Shaping a minibinder for the Streptococcus ribonuclease P protein

A protein surface that mixes exposed aromatic and aliphatic side chains with lysines and arginines poses a double problem: a binder has to cover the greasy parts without leaving charged groups deprived of both water and a partner. Such was this site on the protein component of Streptococcus ribonuclease P. Nothing was tested at the bench, and all structures and effects on binding were computed predictions.

Target sequence: MKKTHRVKSDKDFKAIFDYGKSAANRHFVLYYLDKNYPHYRVGLSVSKKLGNAVVRNNIKRKIRHAFMELSQDIDHKDYVIIARKGVENLDYQAIKKNMIHVFSIAKCYSKKG

Starting minibinder, 94 residues: ESALEELLYQILGFAQVQFIYALGGDYEAEIDDIVEEAEKEDDLEEIYEVLMRKLARLMRRSKLSRRQLRRGRRAARKLRRKFRELEREARRNQ

The predicted pose of the binder on its target:
Amino acid sequence: MKKTHRVKSDKDFKAIFDYGKSAANRHFVLYYLDKNYPHYRVGLSVSKKLGNAVVRNNIKRKIRHAFMELSQDIDHKDYVIIARKGVENLDYQAIKKNMIHVFSIAKCYSKKG
Amino acid sequence: ESALEELLYQILGFAQVQFIYALGGDYEAEIDDIVEEAEKEDDLEEIYEVLMRKLARLMRRSKLSRRQLRRGRRAARKLRRKFRELEREARRNQ
Repeated sequence: MKKTHRVKSDKDFKAIFDYGKSAANRHFVLYYLDKNYPHYRVGLSVSKKLGNAVVRNNIKRKIRHAFMELSQDIDHKDYVIIARKGVENLDYQAIKKNMIHVFSIAKCYSKKG
Repeated sequence: ESALEELLYQILGFAQVQFIYALGGDYEAEIDDIVEEAEKEDDLEEIYEVLMRKLARLMRRSKLSRRQLRRGRRAARKLRRKFRELEREARRNQ
């Protein structure tokens, strides 16, 4: 994932949590906020309850990879994806399926072909 | 996976994120415990009532700064608004 497509600053996280909309399913909470520029940015949050640093980094890599595969079908907004307890037990395809589902709840996913 | 279960996950996740953000990471474990306790209910209104009661108690018994208290009160107002939104959605699905 390109660095320009990551939510980096505390100010940007704050705006998303303060003004953004939310959706959730069993495995993810998704916050999303419309912005004036024509690309997405995504921040990830994986609680320390989900595992040690190695486990959490593995979860983050799977989420980033799944998001990159889905990004053509996802609206261009600012996102924060929060992993819920249970994500640490999912394989890659299950993560991708649950991400499609939570983005669909948010009405931010449209399969384009 | 049911439509009702999706609404329950939405209010639980919303409360967790908004209050961790409002009060800060030092309260993450306590907020997570409150959310886990509320998740034991299987009704949207009951979950909301447990969340509001226990999160309000957490805010009263904690040594919060004025900023944290202001942000916590705002998070509570947002949670009430989210609950009413989800209530409306639950009625439309019947």

In the binder's first helix, V17 lay against target F17, V29, Y31 and I82, and Q18 formed hydrogen bonds alongside it. Acidic residues in the second helix paired with target K49, and basic ones in the fourth reached target D18. Below, residues belong to the binder unless labelled as the target's, and each design was built on and compared with the best design so far.

Binding after Y9I+Q18H+E36M was predicted to be far weaker. Y9 had rested on target N25 and R26, Q18 had hydrogen-bonded to target Y31 and the backbone of target F17, and E36 had paired with target K49. The variant could not be placed reliably, so its contacts were unknown.

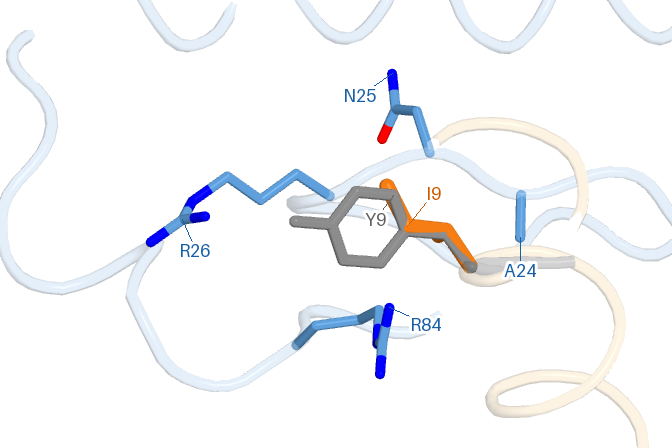
Y9I overlaid on the earlier pose near target N25 and R26, with the old side chain gray, the new one orange and target residues blue. Only one of the repeated predictions is pictured each time, with dashes for its possible hydrogen bonds; some don't hold up in repeat predictions, and the text doesn't count them.

For the binder carrying F14T+Y21W+K78W, modelled association was strongly disfavored. F14 had grazed the target, Y21 had covered target K14 and F17, and K78 had hydrogen-bonded to the backbone of target D18. Two bulky tryptophans may have been hard to accommodate, but no dependable pose emerged to confirm it.

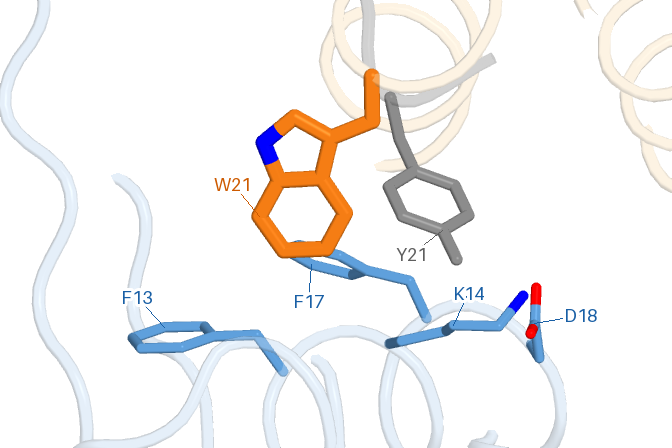
Y21W overlaid on the earlier pose near target K14, F17 and D18.

With F14E+V17M+K78R, affinity was expected to decrease. E14 gained a hydrogen bond to target Y31, and R78 a salt bridge to target D18. However, Q18 lost its own bond to target Y31, and M17 missed target V29, which valine had touched. The new contacts may have displaced better ones.

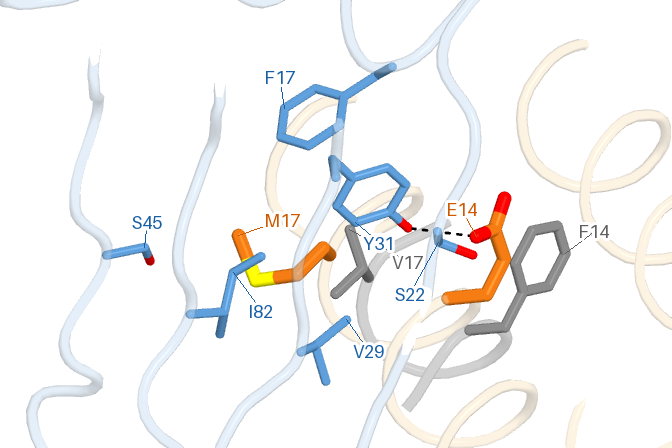
V17M and F14E beside target F17, V29, Y31 and I82.

Predicted binding after E6L+Q10W+V17A was weaker. L6 traded a hydrogen bond to target H101 for broader packing, and W10 spread across target S22, A23 and A24. A17, though, kept only target Y31 from valine's hydrophobic cluster, a loss that plausibly outweighed those gains.

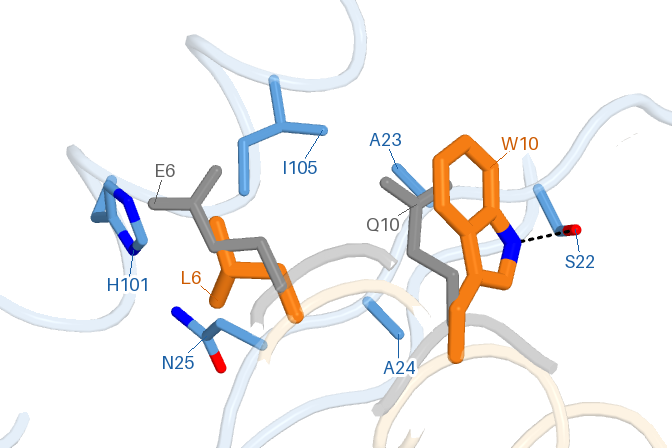
Q10W and E6L beside target S22, A24, H101 and I105.

For the binder carrying E1M+D32I+D42P, computed association was favored over the start. M1 settled against target N25 and H101, where glutamate had found no steady partner. I32 gave up the salt bridge to target K49 but still packed against it, now joined by A29, while P42 stayed off the interface. Added nonpolar contact may have compensated for lost polar bonds, including those of E6 and E36. This became the best design so far, and all three mutations were carried forward.

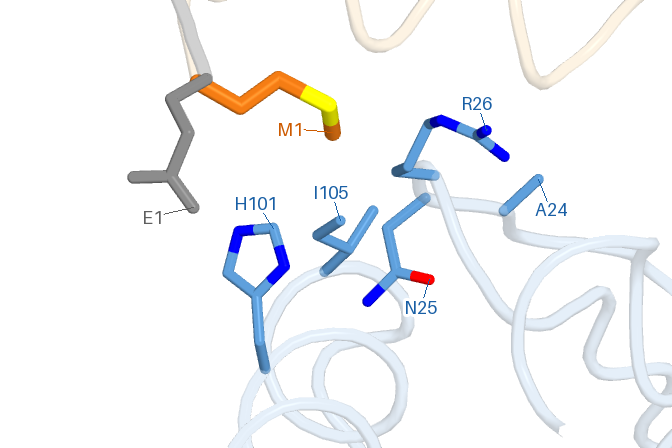
E1M beside target N25 and H101.

With E6T+Q10G+E30K, affinity was expected to stay about level. T6 touched target I105 as glutamate had, position 10 remained marginal, and position 30 made no steady contact. The glutamine side chain at position 10 thus seemed dispensable. None of these mutations was kept.

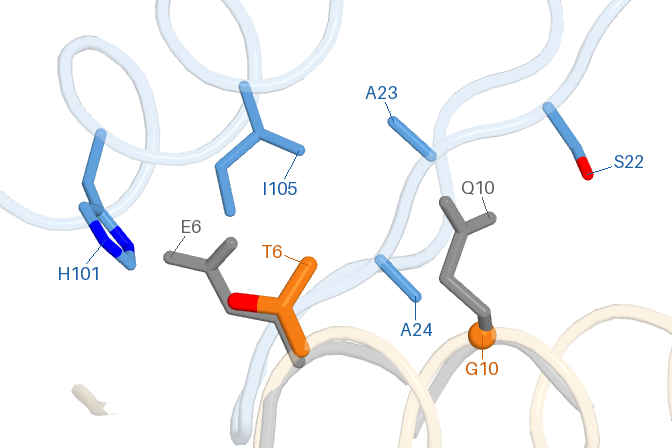
E6T and Q10G beside target A24 and I105.

Binding after Q10L+E28H+E39Q was computed to be far weaker, with no trustworthy pose. Q10 had only brushed the target, but E28 had hydrogen-bonded to target S47, and E39 had formed a salt bridge with target R84. Removing two acids facing basic loops may have been costly.

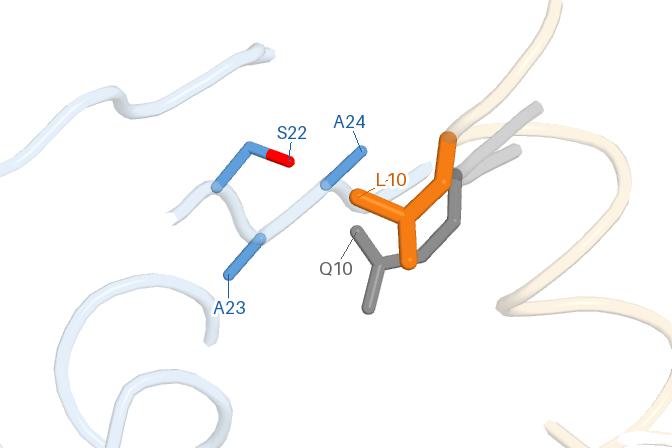
Q10L beside target S22, A23 and A24.

For the binder carrying Q10A+F14V+E28M, predicted association was heavily disfavored, and its placement was uncertain. Q10 and F14 had made only glancing contacts. Suspicion therefore fell on losing E28's hydrogen bond to target S47, although valine, a poor helix former, could also have unsettled the first helix.

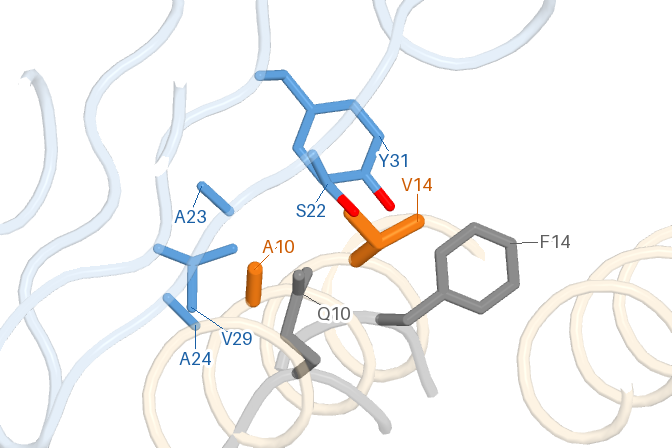
Q10A and F14V overlaid on the earlier pose near target S22, A24 and Y31.

With M1E+Q10S+P42E, modelled affinity fell. E1 merely skimmed target N25 and H101, where methionine had packed, whereas positions 10 and 42 contributed little contact before or after. This supported a role for M1 without isolating it.

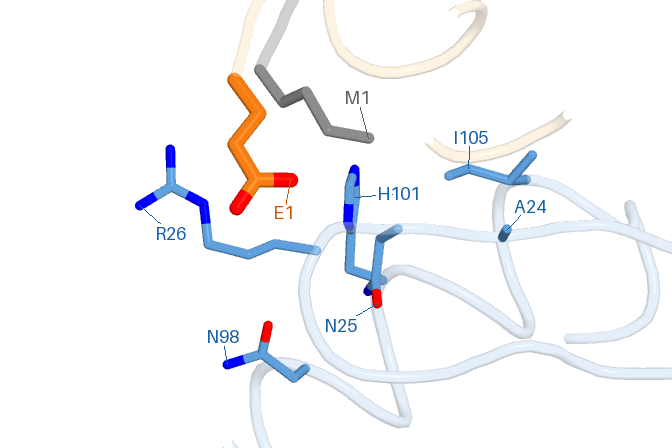
M1E beside target N25, R26 and H101.

Binding after Y9F+Q18V+R67A was predicted to be much weaker. Lacking the hydroxyl, F9 kept target N25 and R26 but lost target A24 and R84. V18 could make neither of glutamine's hydrogen bonds. Since position 67 lay off the interface, the missing polar groups at 9 and 18 were the likelier cause.

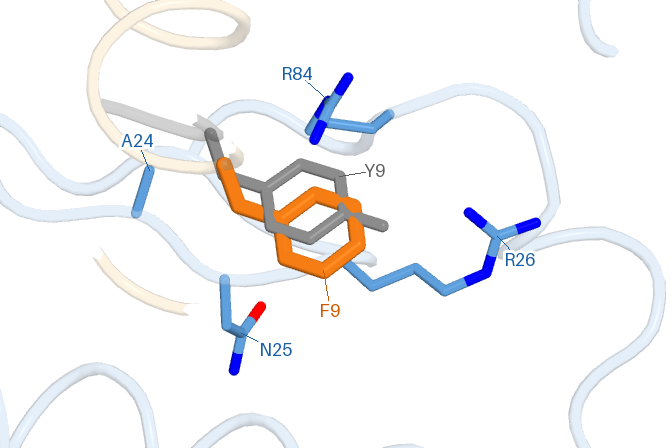
Y9F beside target A24, N25, R26 and R84.

For the binder carrying E6T+Q10T+G25E, modelled association was disfavored. T6 sat more loosely on target I105 than glutamate had, T10 stayed peripheral, and E25 just reached target K48. These small shifts did not clearly explain the decline.

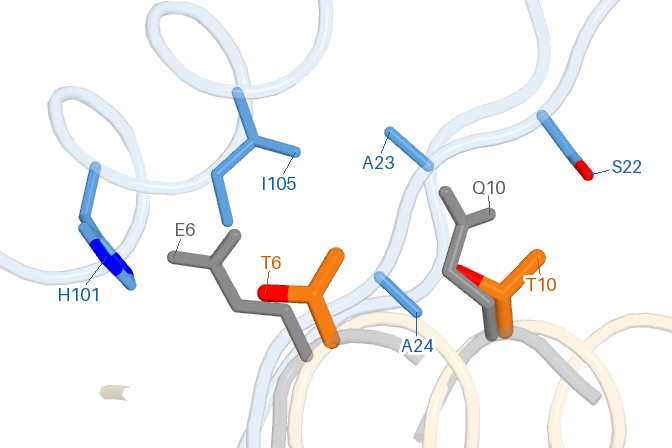
E6T and Q10T beside target S22, A24 and I105.

With E6V+Y9E+Y21D, affinity was expected to drop. V6 preserved the contact with target I105. E9 formed a salt bridge with target R84, but E39 lost its own, so the arginine simply changed partners. D21 gave up tyrosine's packing on target K14 and brought a negative charge near target D18, which probably repelled it.

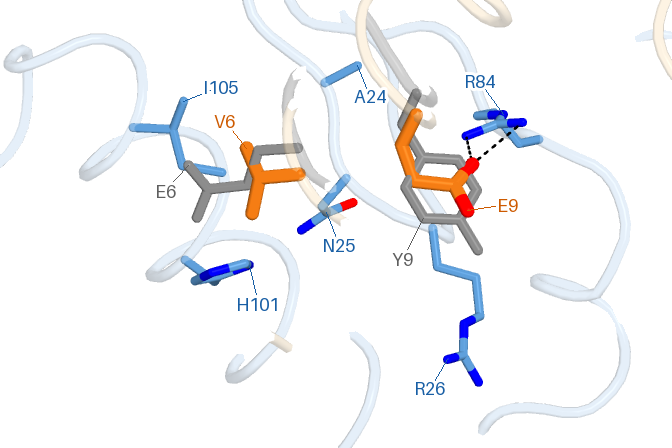
Y9E and E6V beside target N25, R26, R84 and I105.

Computed binding after Y9H+V17L+R74K was far weaker. H9 lost target A24 but hydrogen-bonded to target R84, L17 kept valine's partners, and position 74 still only grazed target D18. Such similar contacts left the size of the loss unexplained, a reminder that having the same neighbors need not mean fitting equally well.

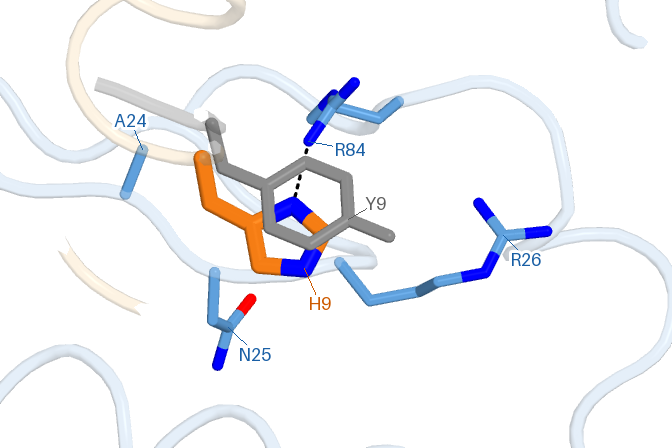
Y9H beside target A24, N25, R26 and R84.

For the binder carrying Y9E+Y21Q+E28T, predicted association was sharply disfavored, and no reliable arrangement was found. Both interface tyrosines were gone, along with the glutamate that had reached target S47. Losing several separate footholds at once was a plausible reason.

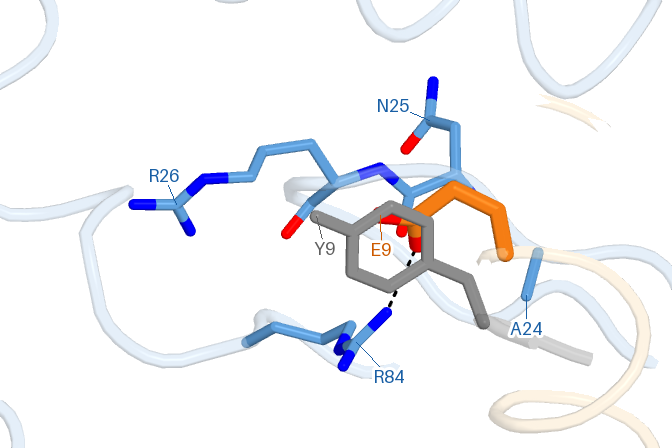
Y9E beside target N25, R26 and R84.

With Q10V+D33E+R74N, modelled affinity decreased steeply. V10 gained packing on target A23 and A24, but E33 lost aspartate's salt bridge to target K49, and N74 lost a faint contact with target D18. Keeping the charge at position 33 was not enough to keep the ion pair, perhaps because side-chain length mattered too.

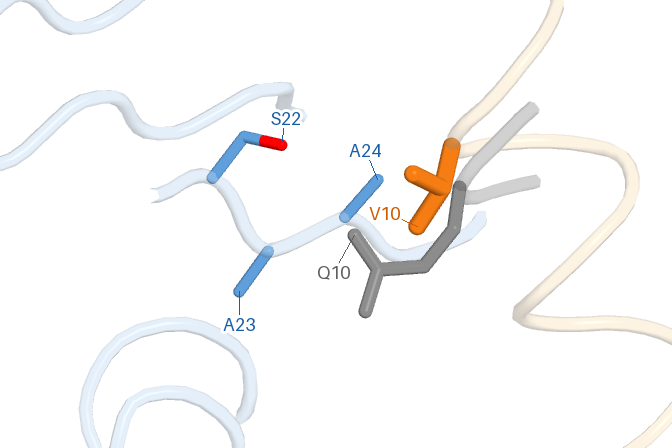
Q10V beside target S22, A23 and A24.

Binding after V17M+Q18A+E39D was predicted to be far weaker. The mutations reshaped the side chain facing target F17, Y31 and I82, removed Q18's hydrogen-bonding amide, and shortened the acid paired with target R84. Without a credible pose, their effects could not be traced.

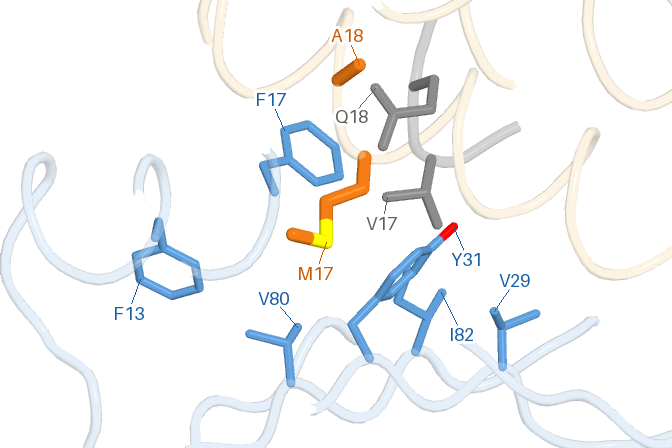
V17M and Q18A beside target F17, Y31 and I82.

For the binder carrying E6T+I20T+R71K, computed association was favored. T6 lay against target I105 as E6 had, and positions 20 and 71 had no steady target contact before or after, so the contacts did not explain the gain. E6T had already appeared in designs that did not improve, hinting that its companions mattered. This became the best design so far, with all three mutations retained.

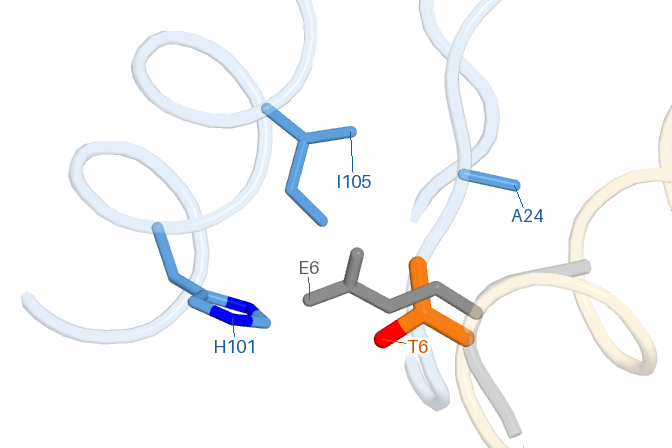
E6T beside target A24, H101 and I105.

With Q10F+A29S+D43N, affinity was expected to fall greatly. F10 pressed on target S22 and A23, which glutamine had only brushed, while S29 loosened alanine's contact with target K49 and N43 stayed clear of the target. Either the bulky ring or the looser packing might have been responsible.

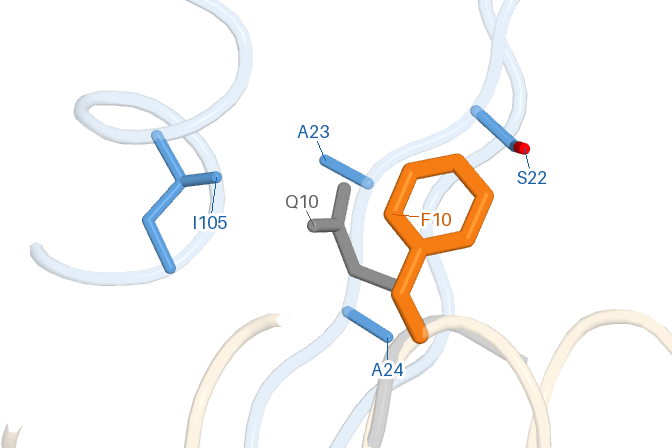
Q10F beside target S22, A23, A24 and I105.

Modelled binding after Q10F+K54R+M59R was far weaker. F10 again lay on target S22 and A23, and Y9 lost its contact with target R84. Neither new arginine engaged the target. Two large losses sharing Q10F cast suspicion on the ring, although M59R might also have disturbed the binder's fold.

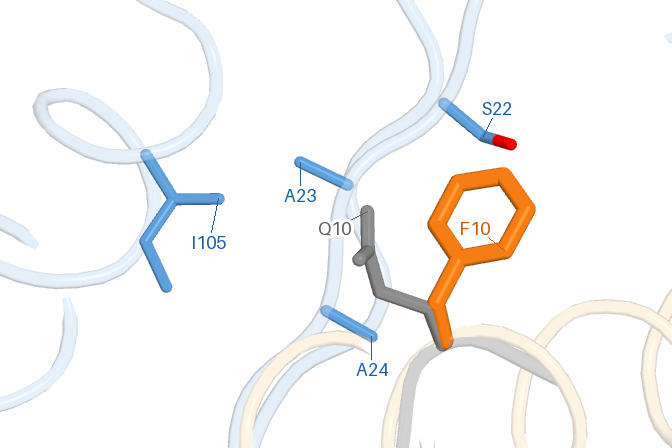
Q10F near target S22, A23 and A24.

The best design overall was E1M+E6T+I20T+D32I+D42P+R71K, predicted to bind far better than the start, with a confidently modelled interface.

Final sequence: MSALETLLYQILGFAQVQFTYALGGDYEAEIIDIVEEAEKEPDLEEIYEVLMRKLARLMRRSKLSRRQLRKGRRAARKLRRKFRELEREARRNQ

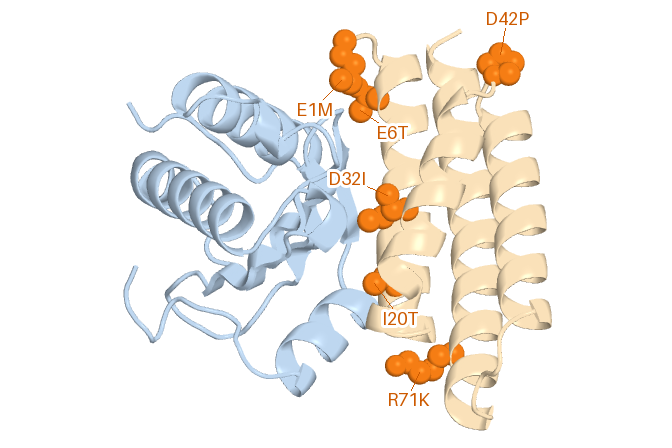
The whole final complex, with the target pale blue, the binder pale orange and side chains that differ from the start as orange spheres.

Taken together, the predictions favored a binder anchored by its first helix. That meant a compact valine at 17 against target F17, V29, Y31 and I82, and a glutamine at 18 hydrogen-bonding to target Y31 and the backbone of target F17. Tyrosines flanked them, Y9 on target A24, N25, R26 and R84, and Y21 on target K14 and F17. Farther out, the favored design placed methionine at 1 against target N25 and H101, and threonine at 6 against target I105.

Around this core, the predictions favored complementary charge mixed with nonpolar packing. E28 met target S47, A29 and I32 lay against target K49, and D33, E36 and E39 paired with target K49, K85 and R84, respectively. R74 and K78 answered target D18.

The predictions disfavored designs that replaced Y9, V17, Q18, Y21 or E28, put an acid beside target D18, or set a large aromatic ring at position 10. Because mutations always came in groups, these preferences remained inferences, but their common lesson was to avoid gaining peripheral contacts at the expense of the central packing and hydrogen bonds.